Substitutions in a minibinder against PqqD

The target was coenzyme PQQ synthesis protein D (PqqD) from Actinomycetes.

Target sequence: MVTFAARVILTETEHGTVLLDERTGRYWITNDTATTVLRSFAEGGTVLDAASALCESNPGLDMNDAERDVTALLDQLRHGGLVLS

Starting binder sequence: LEEALESLFLANYEEGQAKNKFFDRMLTKKDVEKVGKKLFKRIKEAIKKDPSLRKELLEKRAEKLKELGFSPDLTEALNKIDDEAFEEALKEAQ

Predicted complex (target, then binder):
Amino acid sequence: MVTFAARVILTETEHGTVLLDERTGRYWITNDTATTVLRSFAEGGTVLDAASALCESNPGLDMNDAERDVTALLDQLRHGGLVLS
Amino acid sequence: LEEALESLFLANYEEGQAKNKFFDRMLTKKDVEKVGKKLFKRIKEAIKKDPSLRKELLEKRAEKLKELGFSPDLTEALNKIDDEAFEEALKEAQ
Repeated sequence: MVTFAARVILTETEHGTVLLDERTGRYWITNDTATTVLRSFAEGGTVLDAASALCESNPGLDMNDAERDVTALLDQLRHGGLVLS
Repeated sequence: LEEALESLFLANYEEGQAKNKFFDRMLTKKDVEKVGKKLFKRIKEAIKKDPSLRKELLEKRAEKLKELGFSPDLTEALNKIDDEAFEEALKEAQ
């Protein structure tokens, strides 16, 4: 289960998501693909749930590749301090 | 409202991640507009918990935004919004 830090604002937009850390003023701008993953995490999804969602929205994407992509994104969020675990 | 937040984001653009399959696009004016609405929704929720905060945000805005945990840069941007626009943004937030 992935949990965003309370100070982080996720804003879905037409072409992606903006993540804003209100306490630092730092922000990240993602695309639609990342939005699929972030939405799954926000709904309480696991890495596997998010990878499945990626495959559903990208029919040619292999599940193993999707899982690696989700894990990489999660690692970036952790290094940015955006998630609790 | 939009212009104050846009200046903040442009000044701090270098905070983004290296380009990859998730971080390959640029900030747009619509992004700024939607982020602004979310920020005011957060402020409105704080006012629901402490109704006196609405008046304090008109009189001591910078001080109160800092107390709410907003960064110095974000506080400054929000403080540049005139009172009338600030109140209107609060009313529009859901």

All structures and outcomes below were computed, and no binding was measured.

The first trial applied F22V/L39D to the starting design, the initial template. Binder Phe22, in a loop, lay against target Thr33, Ala34, Asp69 and Leu73 and shared a backbone hydrogen bond with Asn31. Binder Leu39, in helix 2, touched target Ile9 and Leu20. The pair was predicted to be strongly deleterious, and no reliable complex emerged. Shrinking the aromatic side chain or placing a charge against hydrophobic residues could each have been responsible.

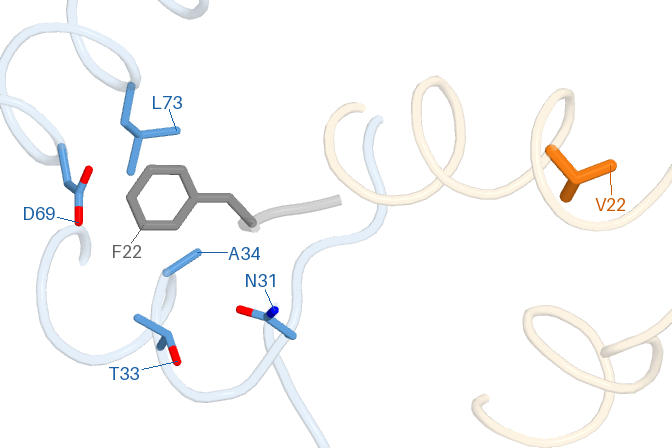
F22V overlaid on the template's pose near target Asn31, Thr33, Ala34, Asp69 and Leu73, with the old side chain gray, the new one orange and target residues blue. Dashes in these pictures mark polar contacts in a single prediction; the text counts only contacts that most of the models share.

Trial 2 made K21L/R25Q in the same loop. Lys21 had formed a salt bridge with target Asp69. Arg25 had hydrogen-bonded to target Thr13 and the backbones of His15 and Thr30, while resting against Ile29. These substitutions were predicted to be very harmful, leaving the binder without a credible placement. Leucine cannot form a salt bridge, and glutamine has less reach and fewer donors than arginine, so either loss may have mattered.

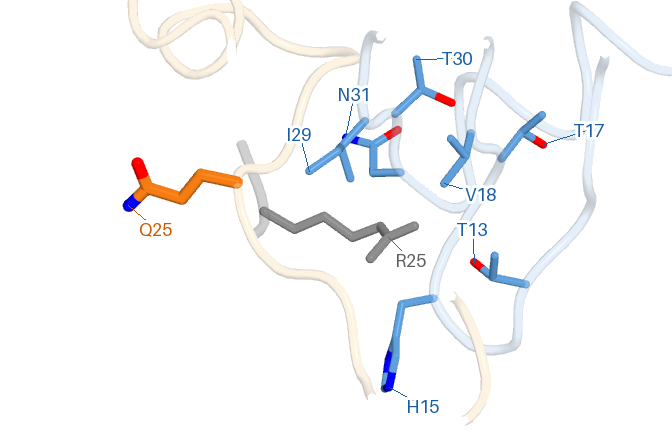
R25Q near target Thr13, His15, Ile29 and Thr30.

In trial 3, K34M/F70Y changed Lys34 of helix 2, which touched target Thr13, and the loop residue Phe70, which touched target Glu22. The combination was predicted to be beneficial and became the template. Both new residues kept the same partners, and binder Leu39 now also reached Glu22. Methionine may have suited packing against threonine, or tyrosine a polar neighbor, but the contacts did not settle the cause.

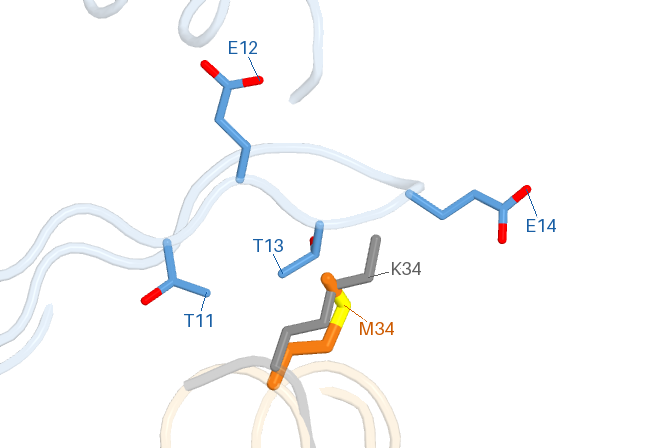
K34M beside target Thr11, Glu12, Thr13 and Glu14.

Trial 4 tested F9Y/V35F. The loop residue Phe9 had packed against target Tyr27 and hydrogen-bonded to it through its backbone, while Val35 in helix 2 sat on target Thr11 and Val18. A strongly harmful effect was predicted, with no dependable binding arrangement. A phenyl ring may have crowded the valine's site on the target's strands, although the added hydroxyl at position 9 could not be excluded.

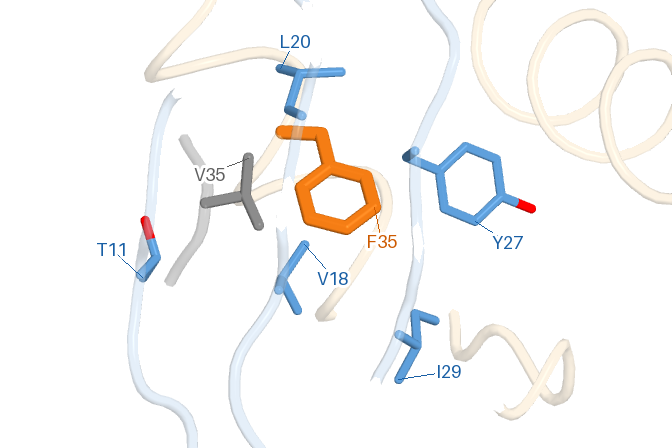
V35F among target Thr11, Val18, Leu20, Tyr27 and Ile29.

Trial 5 introduced G69N at a loop glycine that only grazed target Arg7, Glu22 and Arg23. On its own, this was predicted to be highly deleterious, and the complex could not be modelled with confidence. With so little direct contact at stake, the loop may have needed a backbone conformation favored by glycine, or lacked room for a side chain.

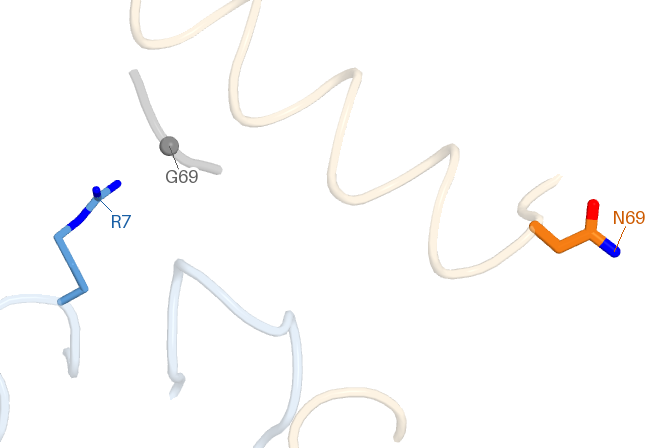
G69N overlaid on the template's pose near target Arg7.

Trial 6, L27A, shortened a loop leucine that rested on target Ile29. The substitution was predicted to be very harmful. Alanine still touched Ile29, but helix 2 rearranged its contacts: binder Asp31 lost its hydrogen bond to target Thr13 and met Ile29 instead, and binder Val35 left target Thr11. Leucine's bulk probably helped hold the helix in position over the strands.

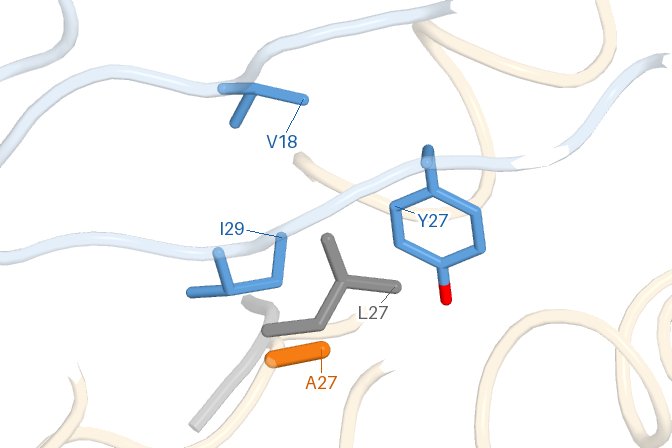
L27A with target Val18, Tyr27 and Ile29.

Two loop positions changed in trial 7, F23H/S71H. Phe23 had nestled among target Trp28, Thr30, Leu73 and Gln76. Ser71 had touched target Thr24 and hydrogen-bonded to the backbones of Glu22 and Gly25. Together the substitutions were predicted to be strongly deleterious. His71 kept the Glu22 bond and lay along target Arg23 to Gly25, but His23 touched only target Ile29. Binder Asp24 and Asp31 also lost hydrogen bonds. The more polar ring seemed a poor match for the partly hydrophobic site of Phe23, though His71 may have contributed.

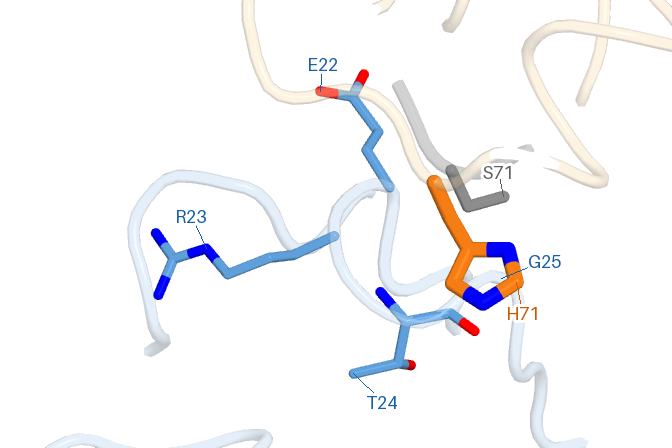
S71H beside target Glu22, Arg23, Thr24 and Gly25.

Trial 8 combined N20T/Y70R, both in loops. Asn20 had hydrogen-bonded to target Gln76, and Tyr70 had leaned on target Glu22. The result was predicted to be very harmful. Thr20 preserved the hydrogen bond, whereas Arg70 made no lasting contact despite the nearby glutamate, and binder Leu68 lost a backbone hydrogen bond to target Arg7. This suggested, without isolating it, that a ring served position 70 better than a flexible positive charge.

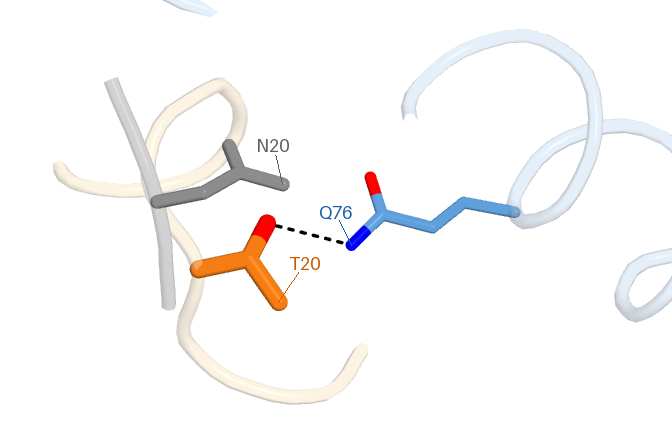
N20T next to target Gln76.

Trial 9 was R25L/L27H. Arg25 had supplied hydrogen bonds to target Thr13, His15 and Thr30, and both it and Leu27 had touched target Ile29. This pair was predicted to be severely deleterious, and no convincing complex formed. The likely problem was mismatched chemistry at one or both sites, since leucine offered no side-chain donors and histidine put a polar ring beside an isoleucine.

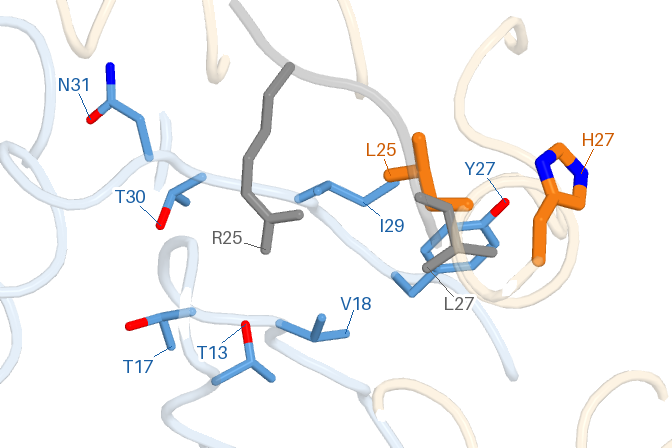
R25L/L27H overlaid on the template's pose near target Thr13, Tyr27, Ile29 and Thr30.

Trial 10 placed L39F/R42L in helix 2. In the template, Leu39 touched target Glu22. Arg42 formed a salt bridge with that glutamate, hydrogen-bonded to the backbone of target Ala6 and lay against Ile9, close to the like-charged Arg7. The substitutions were predicted to be very harmful, and the binder's position became uncertain. Losing the arginine's polar bonds may have outweighed any relief of repulsion, or the larger residue at 39 may not have fitted.

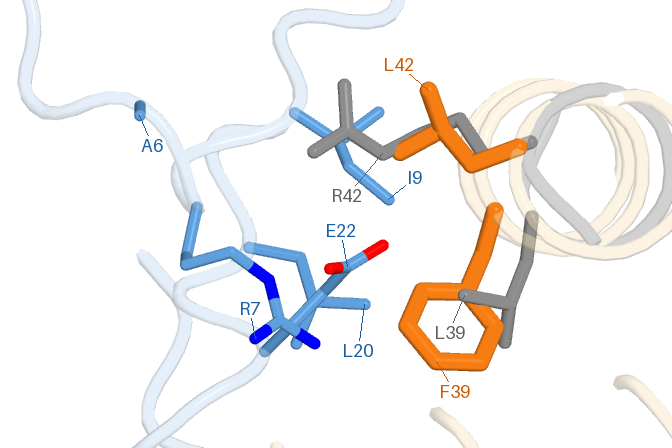
L39F/R42L overlaid on the template's pose near target Ala6, Arg7, Ile9, Leu20 and Glu22.

In trial 11, A18G/L74I altered the loop residue Ala18, which brushed target Gln76, and Leu74 in helix 5, which touched target Glu22. The pair was predicted to be helpful and was carried forward. Gly18 had no persistent contact, while Ile74 spread across target Leu20, Glu22 and Gly25. Binder Asn12 and Glu14 gained backbone hydrogen bonds with target Tyr27, although binder Arg25 lost its bond to target Thr13. Better packing by isoleucine or a more pliable loop could have explained the gain.

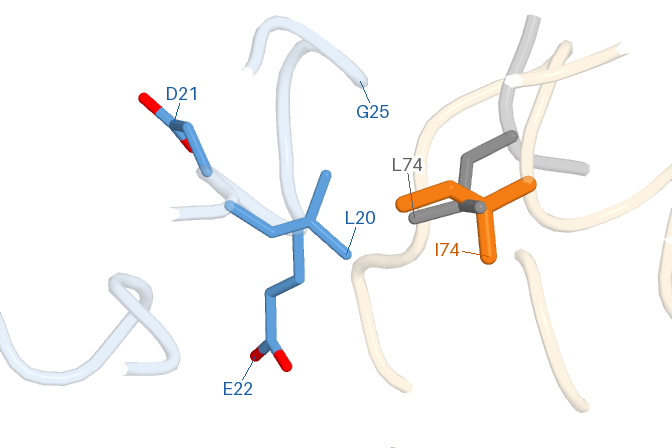
L74I against target Leu20, Asp21, Glu22 and Gly25.

Trial 12 made F22L, replacing the ring that lay on target Thr33, Ala34, Asp69 and Leu73. This single substitution was predicted to be strongly deleterious. Leucine retained those partners and the backbone bond to target Asn31, while farther away binder Glu15 replaced Glu14 in a salt bridge with target Arg26. The local contacts did not explain so large an effect. Taken with the valine variant, it suggested that a broad aromatic side chain filled this helical surface better than a smaller aliphatic one.

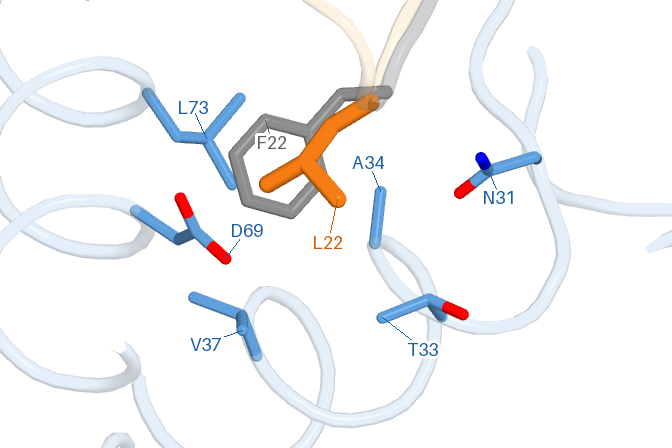
F22L among target Asn31, Thr33, Ala34, Val37, Asp69 and Leu73.

Trial 13 examined D24L/R42H. The loop residue Asp24 had hydrogen-bonded to target Asn31, and Arg42 had linked target Ala6, Ile9 and Glu22. The prediction was for a very harmful effect, with no trustworthy pose. Leucine could not supply the aspartate's hydrogen bond, and the shorter, mostly neutral histidine was unlikely to keep the salt bridge. Their shares of the loss could not be separated.

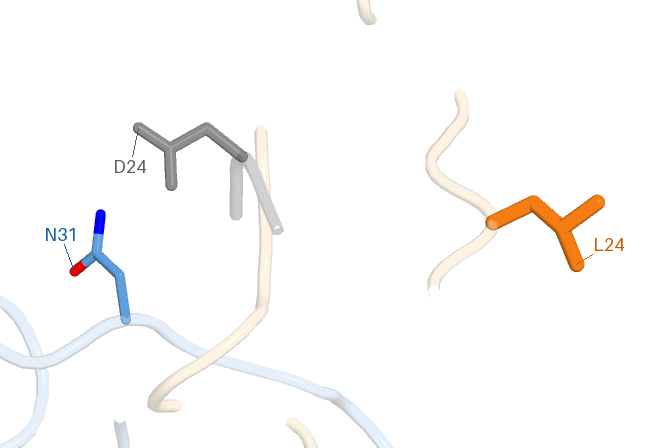
D24L overlaid on the template's pose beside target Asn31.

Trial 14, E14G, removed a loop side chain that packed against target Arg26 and Trp28 and formed a salt bridge with Arg26. The residue's backbone had also paired with target Tyr27. The substitution was predicted to be beneficial, and this variant became the template. Gly14 only skimmed target Tyr27 and Ile29, but binder Glu15 took over the salt bridge and binder Ala11 gained a backbone hydrogen bond to Tyr27, as those from Phe9 and Asn12 disappeared. Glycine probably let the loop settle into a more favorable alignment along the target strand.

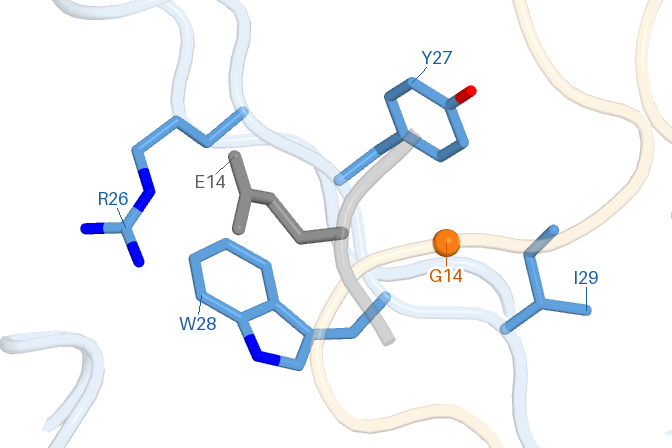
E14G alongside target Arg26, Tyr27, Trp28 and Ile29.

Trial 15 introduced M34N/R42F into helix 2. Met34 had rested on target Thr13, and Arg42 still bridged target Ala6 and Glu22 beside Ile9. The combination was predicted to be highly deleterious and gave no reliable complex. Phenylalanine, like the earlier replacements, probably could not reproduce the arginine's polar bonds. Asparagine is also short and a weak helix former, so it may have added to the loss.

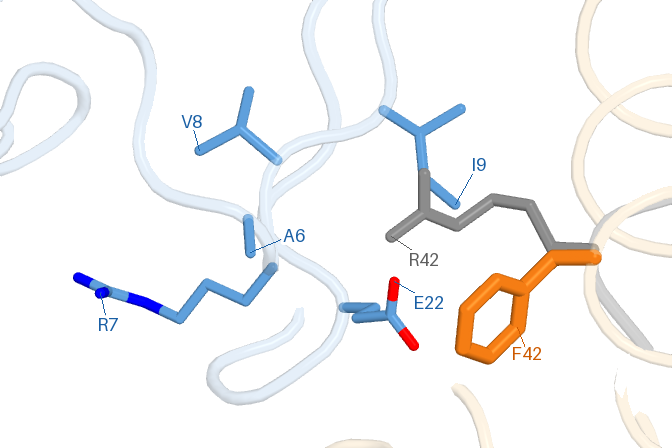
R42F overlaid on the template's pose near target Ala6, Arg7, Val8, Ile9 and Glu22.

Trial 16 tested F23Q alone, at the ring held by target Trp28, Thr30, Leu73 and Gln76. It was predicted to be very harmful. Gln23 lay instead along target Ile29, Thr30 and Asn31, with a backbone hydrogen bond to Ile29. Binder Phe22 picked up target Trp28 and Thr30, and binder Glu15 lost Tyr27 and Trp28. As with histidine, a polar residue apparently could not hold this site, and the loop shifted.

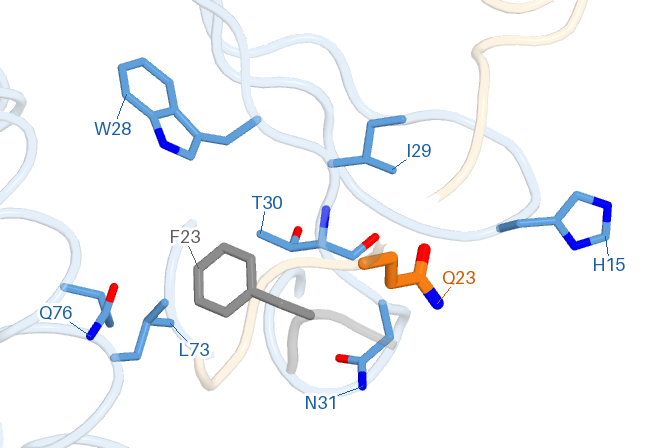
F23Q near target Trp28, Ile29, Thr30, Asn31, Leu73 and Gln76.

Trial 17 made R25K. In this template, Arg25 hydrogen-bonded to target Thr13 and the backbones of His15 and Thr30, and touched Ile29 and Asn31. Although it conserved the charge, the substitution was predicted to be strongly deleterious. Lysine kept only the packing against Ile29 and Asn31, and binder Glu15 lost its salt bridge to target Arg26. In line with the glutamine and leucine variants, the site seemed to need the spread of donors on a guanidinium group.

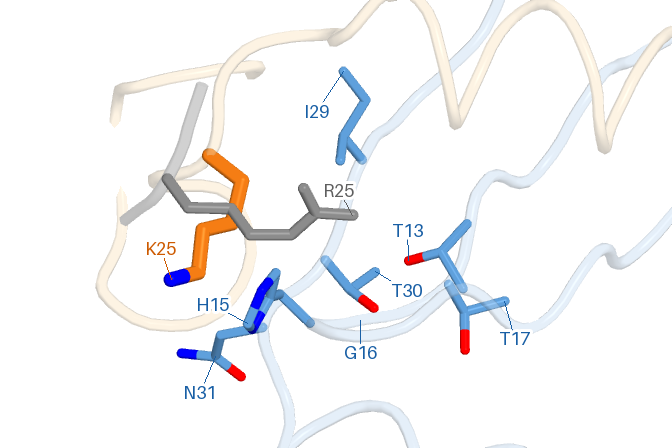
R25K among target Thr13, His15, Ile29, Thr30 and Asn31.

The best design was the template from trial 14, carrying E14G/A18G/K34M/F70Y/L74I. It was predicted to be far better than the starting design, with a confidently modelled interface.

Final binder sequence: LEEALESLFLANYGEGQGKNKFFDRMLTKKDVEMVGKKLFKRIKEAIKKDPSLRKELLEKRAEKLKELGYSPDITEALNKIDDEAFEEALKEAQ

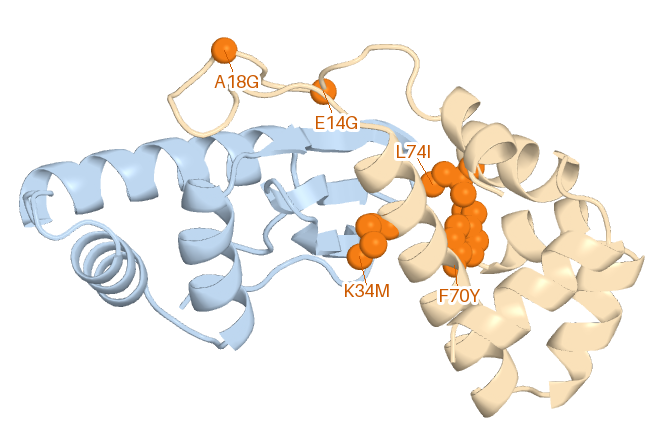
The final complex, with the target pale blue, the binder pale orange and the side chains that differ from the start as orange spheres.

For this target, the predictions favored a binder loop with phenylalanine at 22 against target Ala34 and Leu73, phenylalanine at 23 against target Trp28 and Leu73, arginine at 25 bonding to target Thr13, His15 and Thr30, and leucine at 27 on target Ile29. Single substitutions supported each of these, and also glycine at 69 and at 14, the latter with binder Glu15 paired to target Arg26.

Evidence from paired substitutions was less specific. It favored keeping binder Lys21 by target Asp69, Asp24 by target Asn31 and Arg42 by target Glu22, with the aliphatic Val35 and Leu39 on the target's strands. It also favored Met34 with Tyr70, and Gly18 with Ile74. The predictions argued against smaller or polar residues at the hydrophobic anchors, added bulk or charge at 35 and 39, and replacing either interface arginine, even with lysine at 25.